The target is the N-glycosidase Npun_R5314 from Nostoc punctiforme: MTIYFYKVWQPYGCFSNFSPHGIHIQDTYWATVEHYYQAQKFVGSKDAAIIPLIHAAATPEEAAALGRCSTRQLRRDWDLVKTQIMREAVLKKFLTHADIREVLLKTGDELLVENSPTDSFWGCGANKAGLNHLGKTLMSVREEIRNLLSLTGIYE

The starting binder is a nanobody (VHH): QLQLVESGGGLVQAGGSMRLSCAASGTLYDYLFGWHRQAPGKQRELVAKILETLTTYDDSVKGRFTISRDNTKNTVYLQMNSLKVEDTAVYYCAAARLANLDNQYWGQGTQVTVSS

The predicted pose of the binder on its target:
């Protein structure tokens, strides 16, 4: 069975990067995964001064708008690291928030798909042929959390 | 370089309780923490681990021991209840970065002795 998710107010809305589930990366708090993801675009770029504005954005919609501004230079390696950066944030989100972690684990081995009509990289796109990298990330995080629940091997 | 200092060990009667503390020299957020123990003549064994709110326990301590953390004090705790003579060991706090689990940090250990 396939589970589709998209908007925070819909079923499985807690899988959205816009859900109000904050994370700490090192000692810095981020209000949502979207805030962190958008800020990471500018790490080490000449436009890194936008990072504090993205961090302080009142909503994930504002953070996304700031991060998508075409006049700012992204970090040179963005296309190489963006999926790893997303995975780091999504993992921290589900490690931090036990209630949504249980929702994720209860999906068993079902296929997870971001039903975004406009995003073919992270979601399925309008024609359902997109790469669904956010769904793949969630399924990968689901499996890693199962492995982390095991007592074996952590310090060996 | 993360540094860990355990405290709270000592002598306790069987059936008693004790809380161990592990003070870290920096933030807890990026680390998986564990309590290990080594009884005389035995191999060191992982007793409990915590990563954010995710906890796992060895079957021998489940229901009796509780691992927890206080991010404002950079401290990890092990609350030990219903102690048994078999729980006698040196207890070690250990940490590994989530990004690199091979990079491990260990405390000096604290002795817990449970008398009958």
């Amino acid at each position: 069975m396939t589970i589709y998710f998209y908007k925070v107010w819909q079923p499985y809305g807690c899988f959205s990067n816009f859900s109000p589930h904050g994370i700490h990366i090192q000692d810095t708090y981020w209000a949502t995964v979207e805030h962190y993801y958008q800020a990471q675009k500018f790490v080490g770029s000449k436009d890194a001064a936008i990072i504090p504005l993205i961090h302080a954005a009142a909503t994930p919609e504002e953070a996304a708008a700031l991060g998508r501004c075409s006049t700012r230079q992204l970090r040179r390696d963005w296309d190489l690291v963006k999926t790893q950066i997303m995975r780091e944030a999504v993992l921290k989100k589900f490690l931090t928030h036990a209630d949504i972690r249980e929702v994720l684990l209860k999906t068993g081995d079902e296929l997870l798909v971001e039903n975004s009509p406009t995003d073919s990289f992270w979601g399925c796109g309008a024609n359902k042929a997109g790469l669904n990298h956010l769904g793949k990330t969630l399924m990968s995080v689901r499996e890693e959390i199962r492995n982390l629940l095991s007592l074996t091997g952590i310090y060996e | 370089q993360l540094q860990l200092v355990e405290s709270g060990g000592g002598l306790v009667q069987a059936g008693g309780s004790m809380r161990l503390s592990c003070a870290a020299s920096g933030t807890l957020y990026d680390y998986l923490f564990g309590w290990h123990r080594q009884a005389p003549g035995k191999q060191r064994e992982l007793v409990a681990k915590i990563l954010e709110t995710l906890t796992t326990y060895d079957d021998s301590v489940k229901g009796r021991f509780t691992i927890s953390r206080d991010n404002t004090k950079n401290t990890v705790y092990l609350q030990m209840n219903s102690l048994k003579v078999e729980d006698t060991a040196v207890y070690y706090c250990a940490a590994a970065r989530l990004a690199n689990l091979d990079n491990q940090y260990w405390g000096q250990g604290t002795q817990v002795t449970v008398s009958s």

The site has three parts. The binder's CDR1 meets a target strand and loop at His24 to Asp27. CDR2 lies against a largely helical patch that includes target Lys92, Leu95, Thr96, Arg101, Leu148 and Leu149. Framework and CDR residues share the target's C-terminal tail, around Leu151 to Tyr155. Numbering is sequential along each chain and follows no antibody scheme.

Every structure and outcome here is computed rather than measured. Each trial is compared with the baseline, meaning the best design so far.

## Trial 1: T53W

Thr53 in CDR2 hydrogen-bonds to target Arg101 and the backbone of target Leu95 and Thr96. The predicted effect of T53W on binding is strongly unfavorable, so the baseline stays. No reliable pose emerges. Tryptophan probably cannot fit where a small hydroxyl side chain sits against the end of a helix.

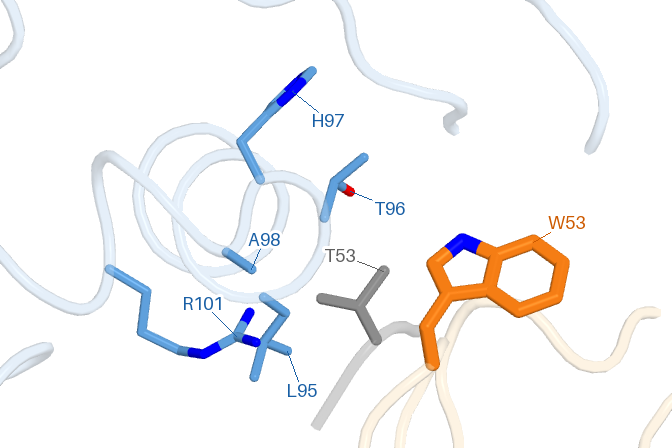
T53W near target Leu95, Thr96 and Arg101, with the old side chain gray, the new one orange and target residues blue. In every panel, a dashed line is a polar contact in that particular model; the discussion ignores those that don't recur across predictions.

## Trial 2: K49Q and L54V

In CDR2, Lys49 hydrogen-bonds to the backbone of target Leu148 and Ser150, while Leu54 nestles among target Leu95, Arg101, Ile145, Leu148 and Leu149. Predicted affinity goes down, and the pair is dropped.

Gln49 bonds to the target backbone at Leu148 and Gly153, and Val54 no longer reaches target Ile145 or Leu148. An underfilled pocket is a plausible cause, but the lost lysine could also matter.

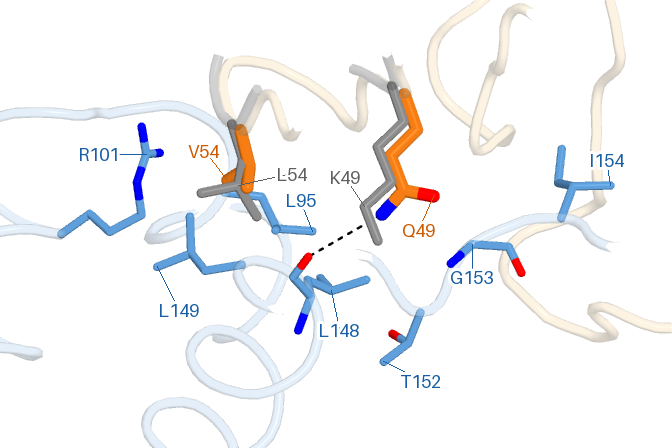
K49Q and L54V with target Leu95, Arg101, Leu148, Leu149 and Gly153.

## Trial 3: T27L and Y29T

In CDR1, Thr27 touches target Asp27. Tyr29 lies against target His24 and Gln26, and its backbone bonds to target Lys92. Set against the baseline, this variant is predicted to bind less well and is discarded. Both new side chains only graze target Asp27, suggesting that the loop loses its hold on this edge of the site.

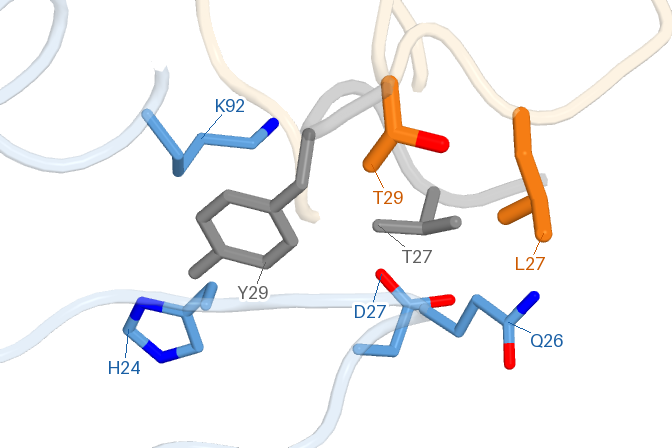
T27L and Y29T with target His24, Gln26, Asp27 and Lys92.

## Trial 4: Y29D and Q104N

Tyr29 again starts against target His24 and Gln26, and Gln104 in CDR3 touches target Tyr155. In this binder, the pair sharply reduces predicted binding and is not kept.

The pose shifts, and Asn104 contacts target Ile154, Tyr155 and Glu156. Asp29 bonds to the backbone of target Asp27 but brings two negative charges together. Repulsion and the missing ring likely contribute, though neither mutation is tested alone.

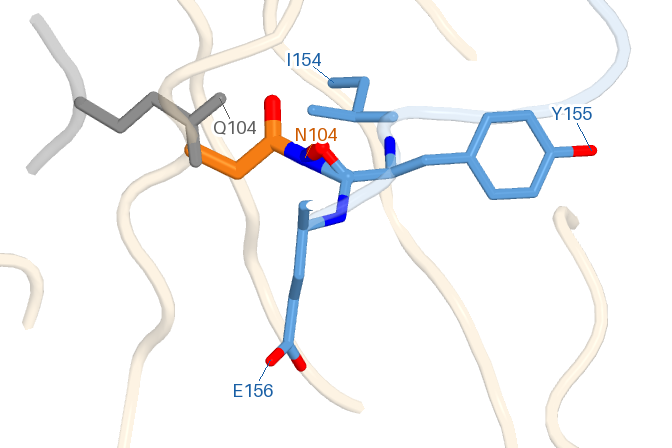
Q104N with target Ile154, Tyr155 and Glu156.

## Trial 5: L32T and L54Y

Leu32 in CDR1 touches target Ile154 and bonds through its backbone to target Tyr155. Leu54 occupies the pocket between target Leu95 and Leu149. The computed effect on binding is very unfavorable, and the baseline stands. The binder cannot be placed with confidence. Tyrosine may overfill the pocket, while threonine offers the tail less hydrophobic surface.

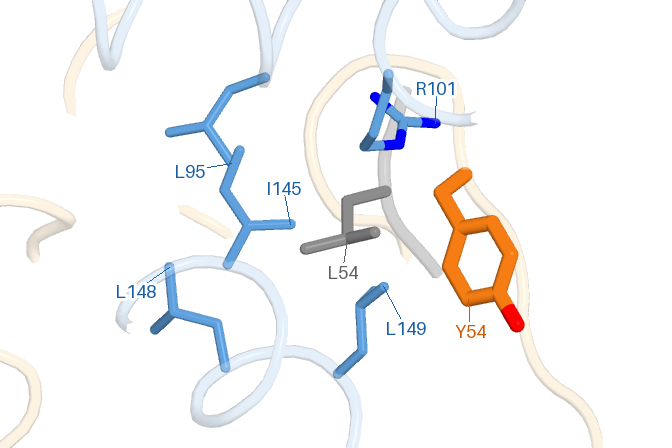
L54Y with target Leu95, Arg101, Ile145, Leu148 and Leu149.

## Trial 6: L101R and N103W

In CDR3, Leu101 only brushes target Ile154, and Asn103 has no consistent partner. Predicted affinity edges up, making this variant the new baseline.

Binder Arg101 now rests on target Tyr155, and Trp103 on target Ile154. Framework His36 and Leu46 lose their packing against that tyrosine, a trade that may explain why the gain is slight.

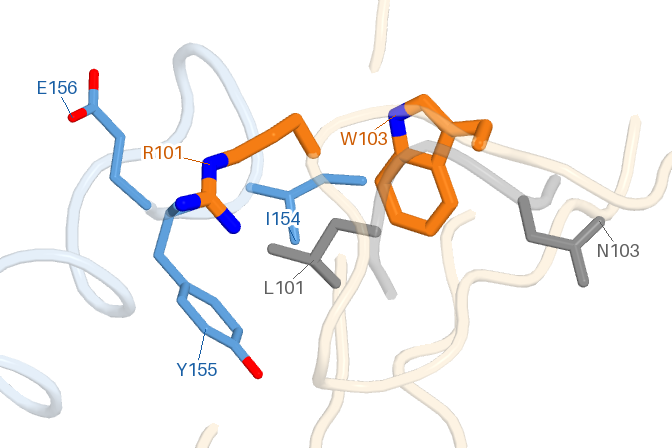
L101R and N103W near target Ile154, Tyr155 and Glu156, with the old binder laid onto the new pose.

## Trial 7: L98F

Leu98 in CDR3 bonds through its backbone to target Tyr155. Compared with the baseline, L98F is about equal in predicted binding, so leucine stays. Phe98 reaches target Leu91, but binder Arg101 stops packing against target Tyr155. The changes may simply cancel.

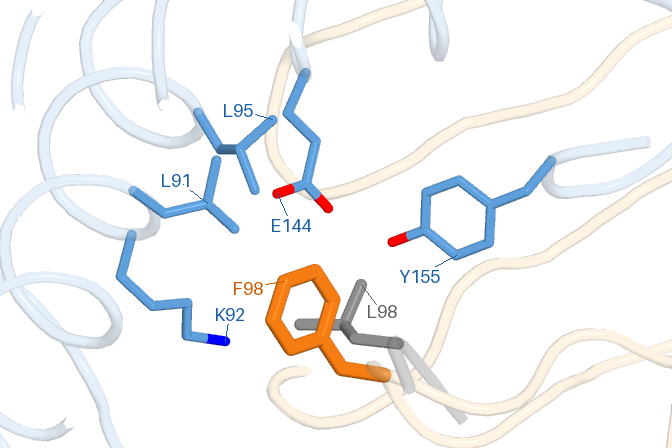
L98F with target Leu91, Lys92, Leu95 and Tyr155.

## Trial 8: L32F

Binder Leu32 sits against target Ile154. L32F boosts predicted binding and is carried forward.

Phe32 keeps that contact and adds target Leu148, so the larger ring probably helps by bridging hydrophobic residues on the helix and tail. Binder Arg101 also gains a salt bridge to target Glu144, showing how one mutation can alter another loop's modelled contacts.

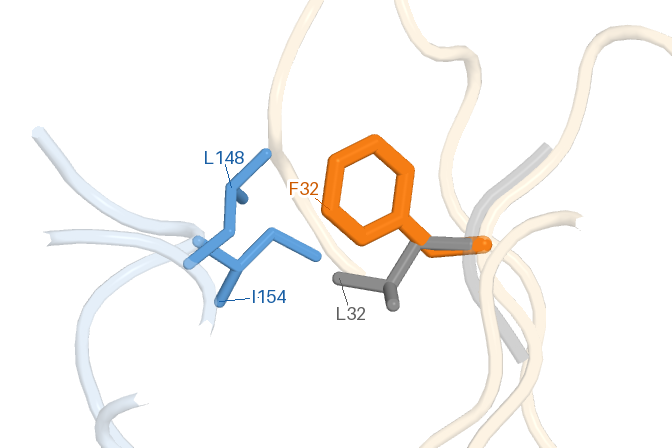
L32F with target Leu148 and Ile154.

## Trial 9: T55I and D102E

Thr55 in CDR2 makes no lasting target contact, and Asp102 in CDR3 just grazes target Tyr155. The predicted effect on binding is favorable, and both mutations join the baseline.

Their own contacts do not explain it: Ile55 still has no regular partner, and Glu102 only skims the tail. The benefit may be indirect, since binder Arg101 and Trp103 now both form backbone-to-backbone hydrogen bonds with target Tyr155.

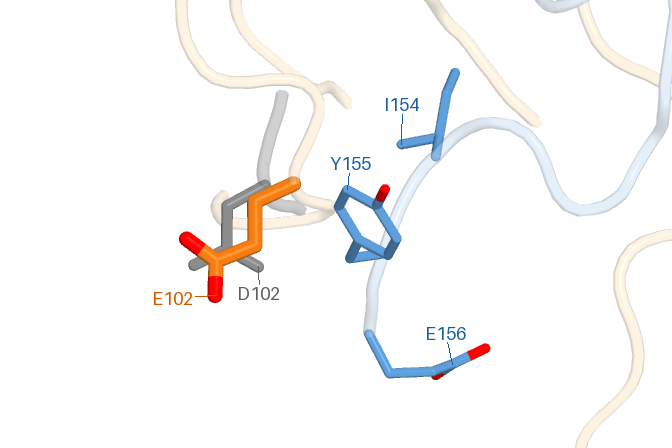
D102E with target Ile154, Tyr155 and Glu156.

## Trial 10: T27N and W103L

Binder Thr27 touches and hydrogen-bonds to target Asp27. Trp103 covers target Ile154 and pairs with the backbone of target Tyr155. Predicted affinity is essentially flat, and the baseline is retained.

Asn27 keeps the packing without the bond, and Leu103 has no stable contact. Binder Phe32, Gly34 and His36 pick up target Tyr155, which may compensate.

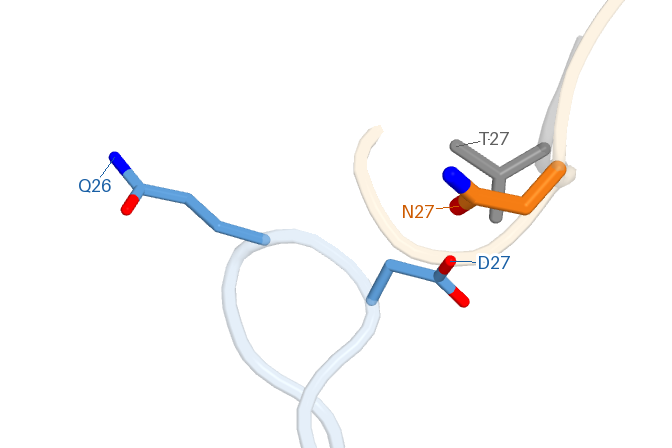
T27N with target Gln26 and Asp27.

## Trial 11: E102W and W103L

Binder Glu102 skims the target's last three residues, while Trp103 holds target Ile154 and Tyr155. Against the baseline, the variant's modelled binding is inferior, so it is set aside.

Trp102 hardly reaches target Glu156, Leu103 again lacks a partner, and Phe32 leaves target Leu148 and Ile154. Since W103L is tolerated in trial 10, suspicion falls on E102W or the combination.

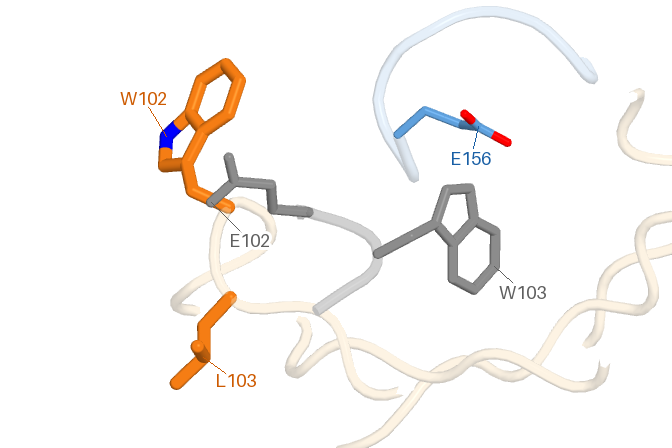
E102W and W103L near target Glu156, with the old binder laid onto the new pose.

## Trial 12: F32L

Binder Phe32 spans target Leu148 and Ile154. Returning to leucine reduces predicted binding, so phenylalanine stays. Leu32 reaches only target Ile154, and binder Arg101 loses its packing against target Glu144. This mirrors trial 8 and supports the idea that the ring's reach matters.

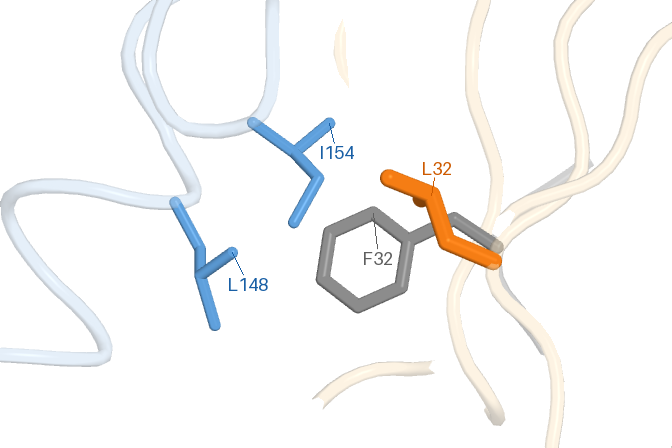
F32L with target Leu148 and Ile154.

## Trial 13: K49S and T53W

Binder Lys49 bonds to the target backbone at Leu148 and Ser150, and Thr53 bonds to target Leu95, Thr96 and Arg101. The expected effect on binding is strongly unfavorable, and neither mutation is kept. There is no dependable pose to inspect. T53W has a similar effect alone, so this says little about Ser49.

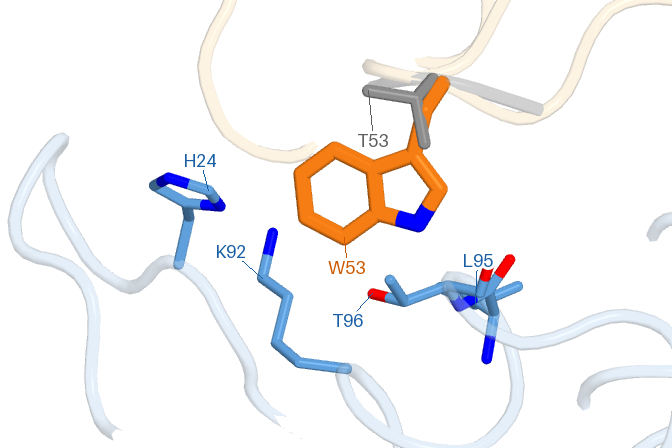
T53W with target His24, Lys92, Leu95 and Thr96, with the old binder laid onto the new pose.

## Trial 14: L51A and R101K

Leu51 in CDR2 touches target Leu95. Binder Arg101 forms a salt bridge with target Glu144, lies against target Leu148 and pairs with the backbone of target Tyr155. Predicted affinity holds about level, leaving the baseline unchanged.

Ala51 still touches target Leu95, and Lys101 keeps the salt bridge while contacting the tail. Preserving those interactions may be enough.

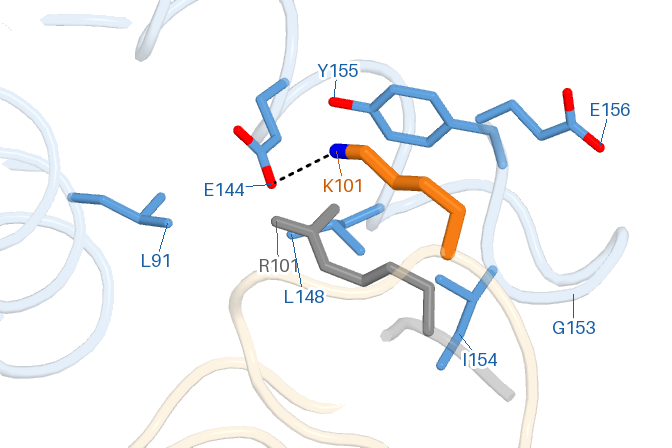
R101K with target Glu144, Leu148, Ile154, Tyr155 and Glu156.

## Trial 15: L98W

In the current baseline, Leu98 rests against target Leu91 and Leu95. By comparison, L98W is predicted to bind more weakly and is dropped.

Trp98 keeps both contacts and adds target Glu88 and a backbone bond to target Tyr155. However, binder Arg101 loses its own bond to that tyrosine and its packing against target Glu144 and Leu148. The bulky ring seems to gain contacts at a neighbor's expense.

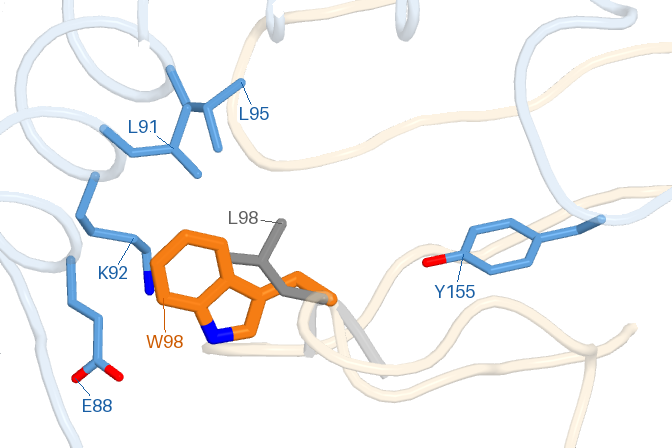
L98W with target Glu88, Leu91, Leu95 and Tyr155.

## Trial 16: E52Y

Glu52 in CDR2 forms a salt bridge with target Lys92 and touches target Leu95 and Thr96. E52Y lowers predicted binding, so glutamate stays. Tyr52 contacts all three residues but carries no charge, which points to the lost salt bridge as the likely cost.

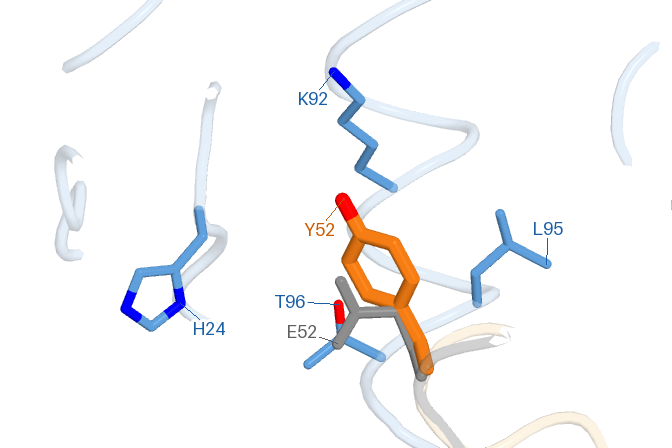
E52Y with target His24, Lys92, Leu95 and Thr96.

## Trial 17: Y29D and R101K

Binder Tyr29 lies against target His24, and binder Arg101 engages target Glu144, Leu148 and Tyr155. The computed effect on binding is very unfavorable, and the pair is discarded.

Lys101 keeps the salt bridge. Asp29 still touches target His24 but sits near the like charge of target Asp27. With R101K tolerated in trial 14, Y29D is the likelier cause.

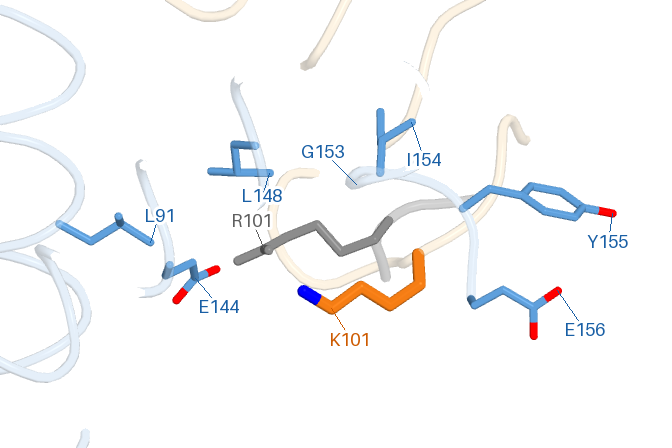
R101K with target Glu144, Leu148, Tyr155 and Glu156.

## Trial 18: Y29D and F32L

Binder Tyr29 touches target His24, and Phe32 bridges target Leu148 and Ile154. Predicted affinity falls steeply, and the baseline stands.

Asp29 again lies close to target Asp27, while Leu32 moves to target Tyr155. The drop exceeds that of F32L alone, consistent with an added penalty for replacing the tyrosine with an acid.

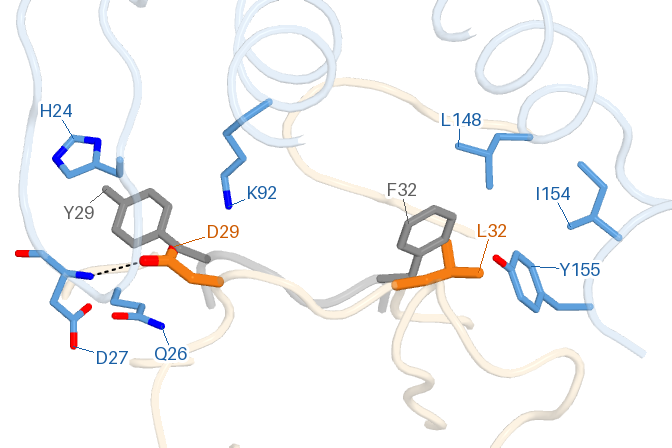
Y29D and F32L with target His24, Asp27, Leu148, Ile154 and Tyr155.

## The resulting design

The best design overall comes from trial 9: QLQLVESGGGLVQAGGSMRLSCAASGTLYDYFFGWHRQAPGKQRELVAKILETLITYDDSVKGRFTISRDNTKNTVYLQMNSLKVEDTAVYYCAAARLANREWQYWGQGTQVTVSS

It carries L32F, T55I, L101R, D102E and N103W, and is predicted to bind far better than the start.

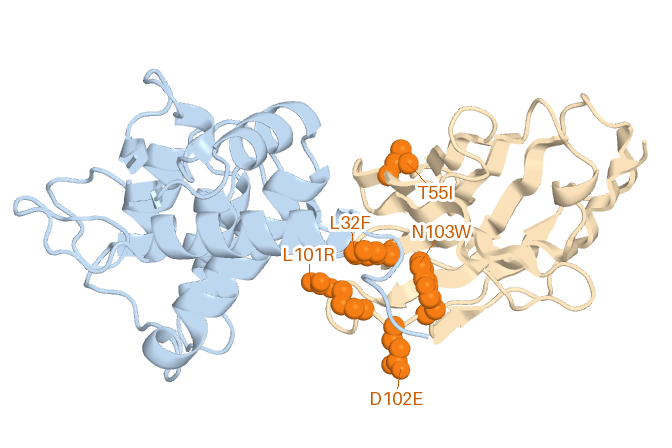
The final complex, with the target pale blue, the binder pale orange and side chains that differ from the start as orange spheres.

## What this target wants

The predictions favor a closely fitted CDR2: a small hydrogen-bonding Thr53, a medium hydrophobic Leu54 between the helices, and an acidic Glu52, which joins binder Asp30 in pairing with target Lys92. In CDR1, they favor aromatic rings, with Tyr29 against target His24 and Phe32 across target Leu148 and Ile154.

In CDR3, they favor a positive residue at 101 facing target Glu144, along with backbone pairing to the tail. Binder positions 27, 51 and 103 look more forgiving, though only paired mutations test them. Ile55 and Glu102 are favored as a pair, with their separate roles unresolved.

The predictions argue most strongly against tryptophan at binder position 53 and an acid at 29, beside target Asp27. They also disfavor tyrosine at binder position 52 and tryptophan at 98, and, less certainly, resizing Leu54 or placing tryptophan at 102.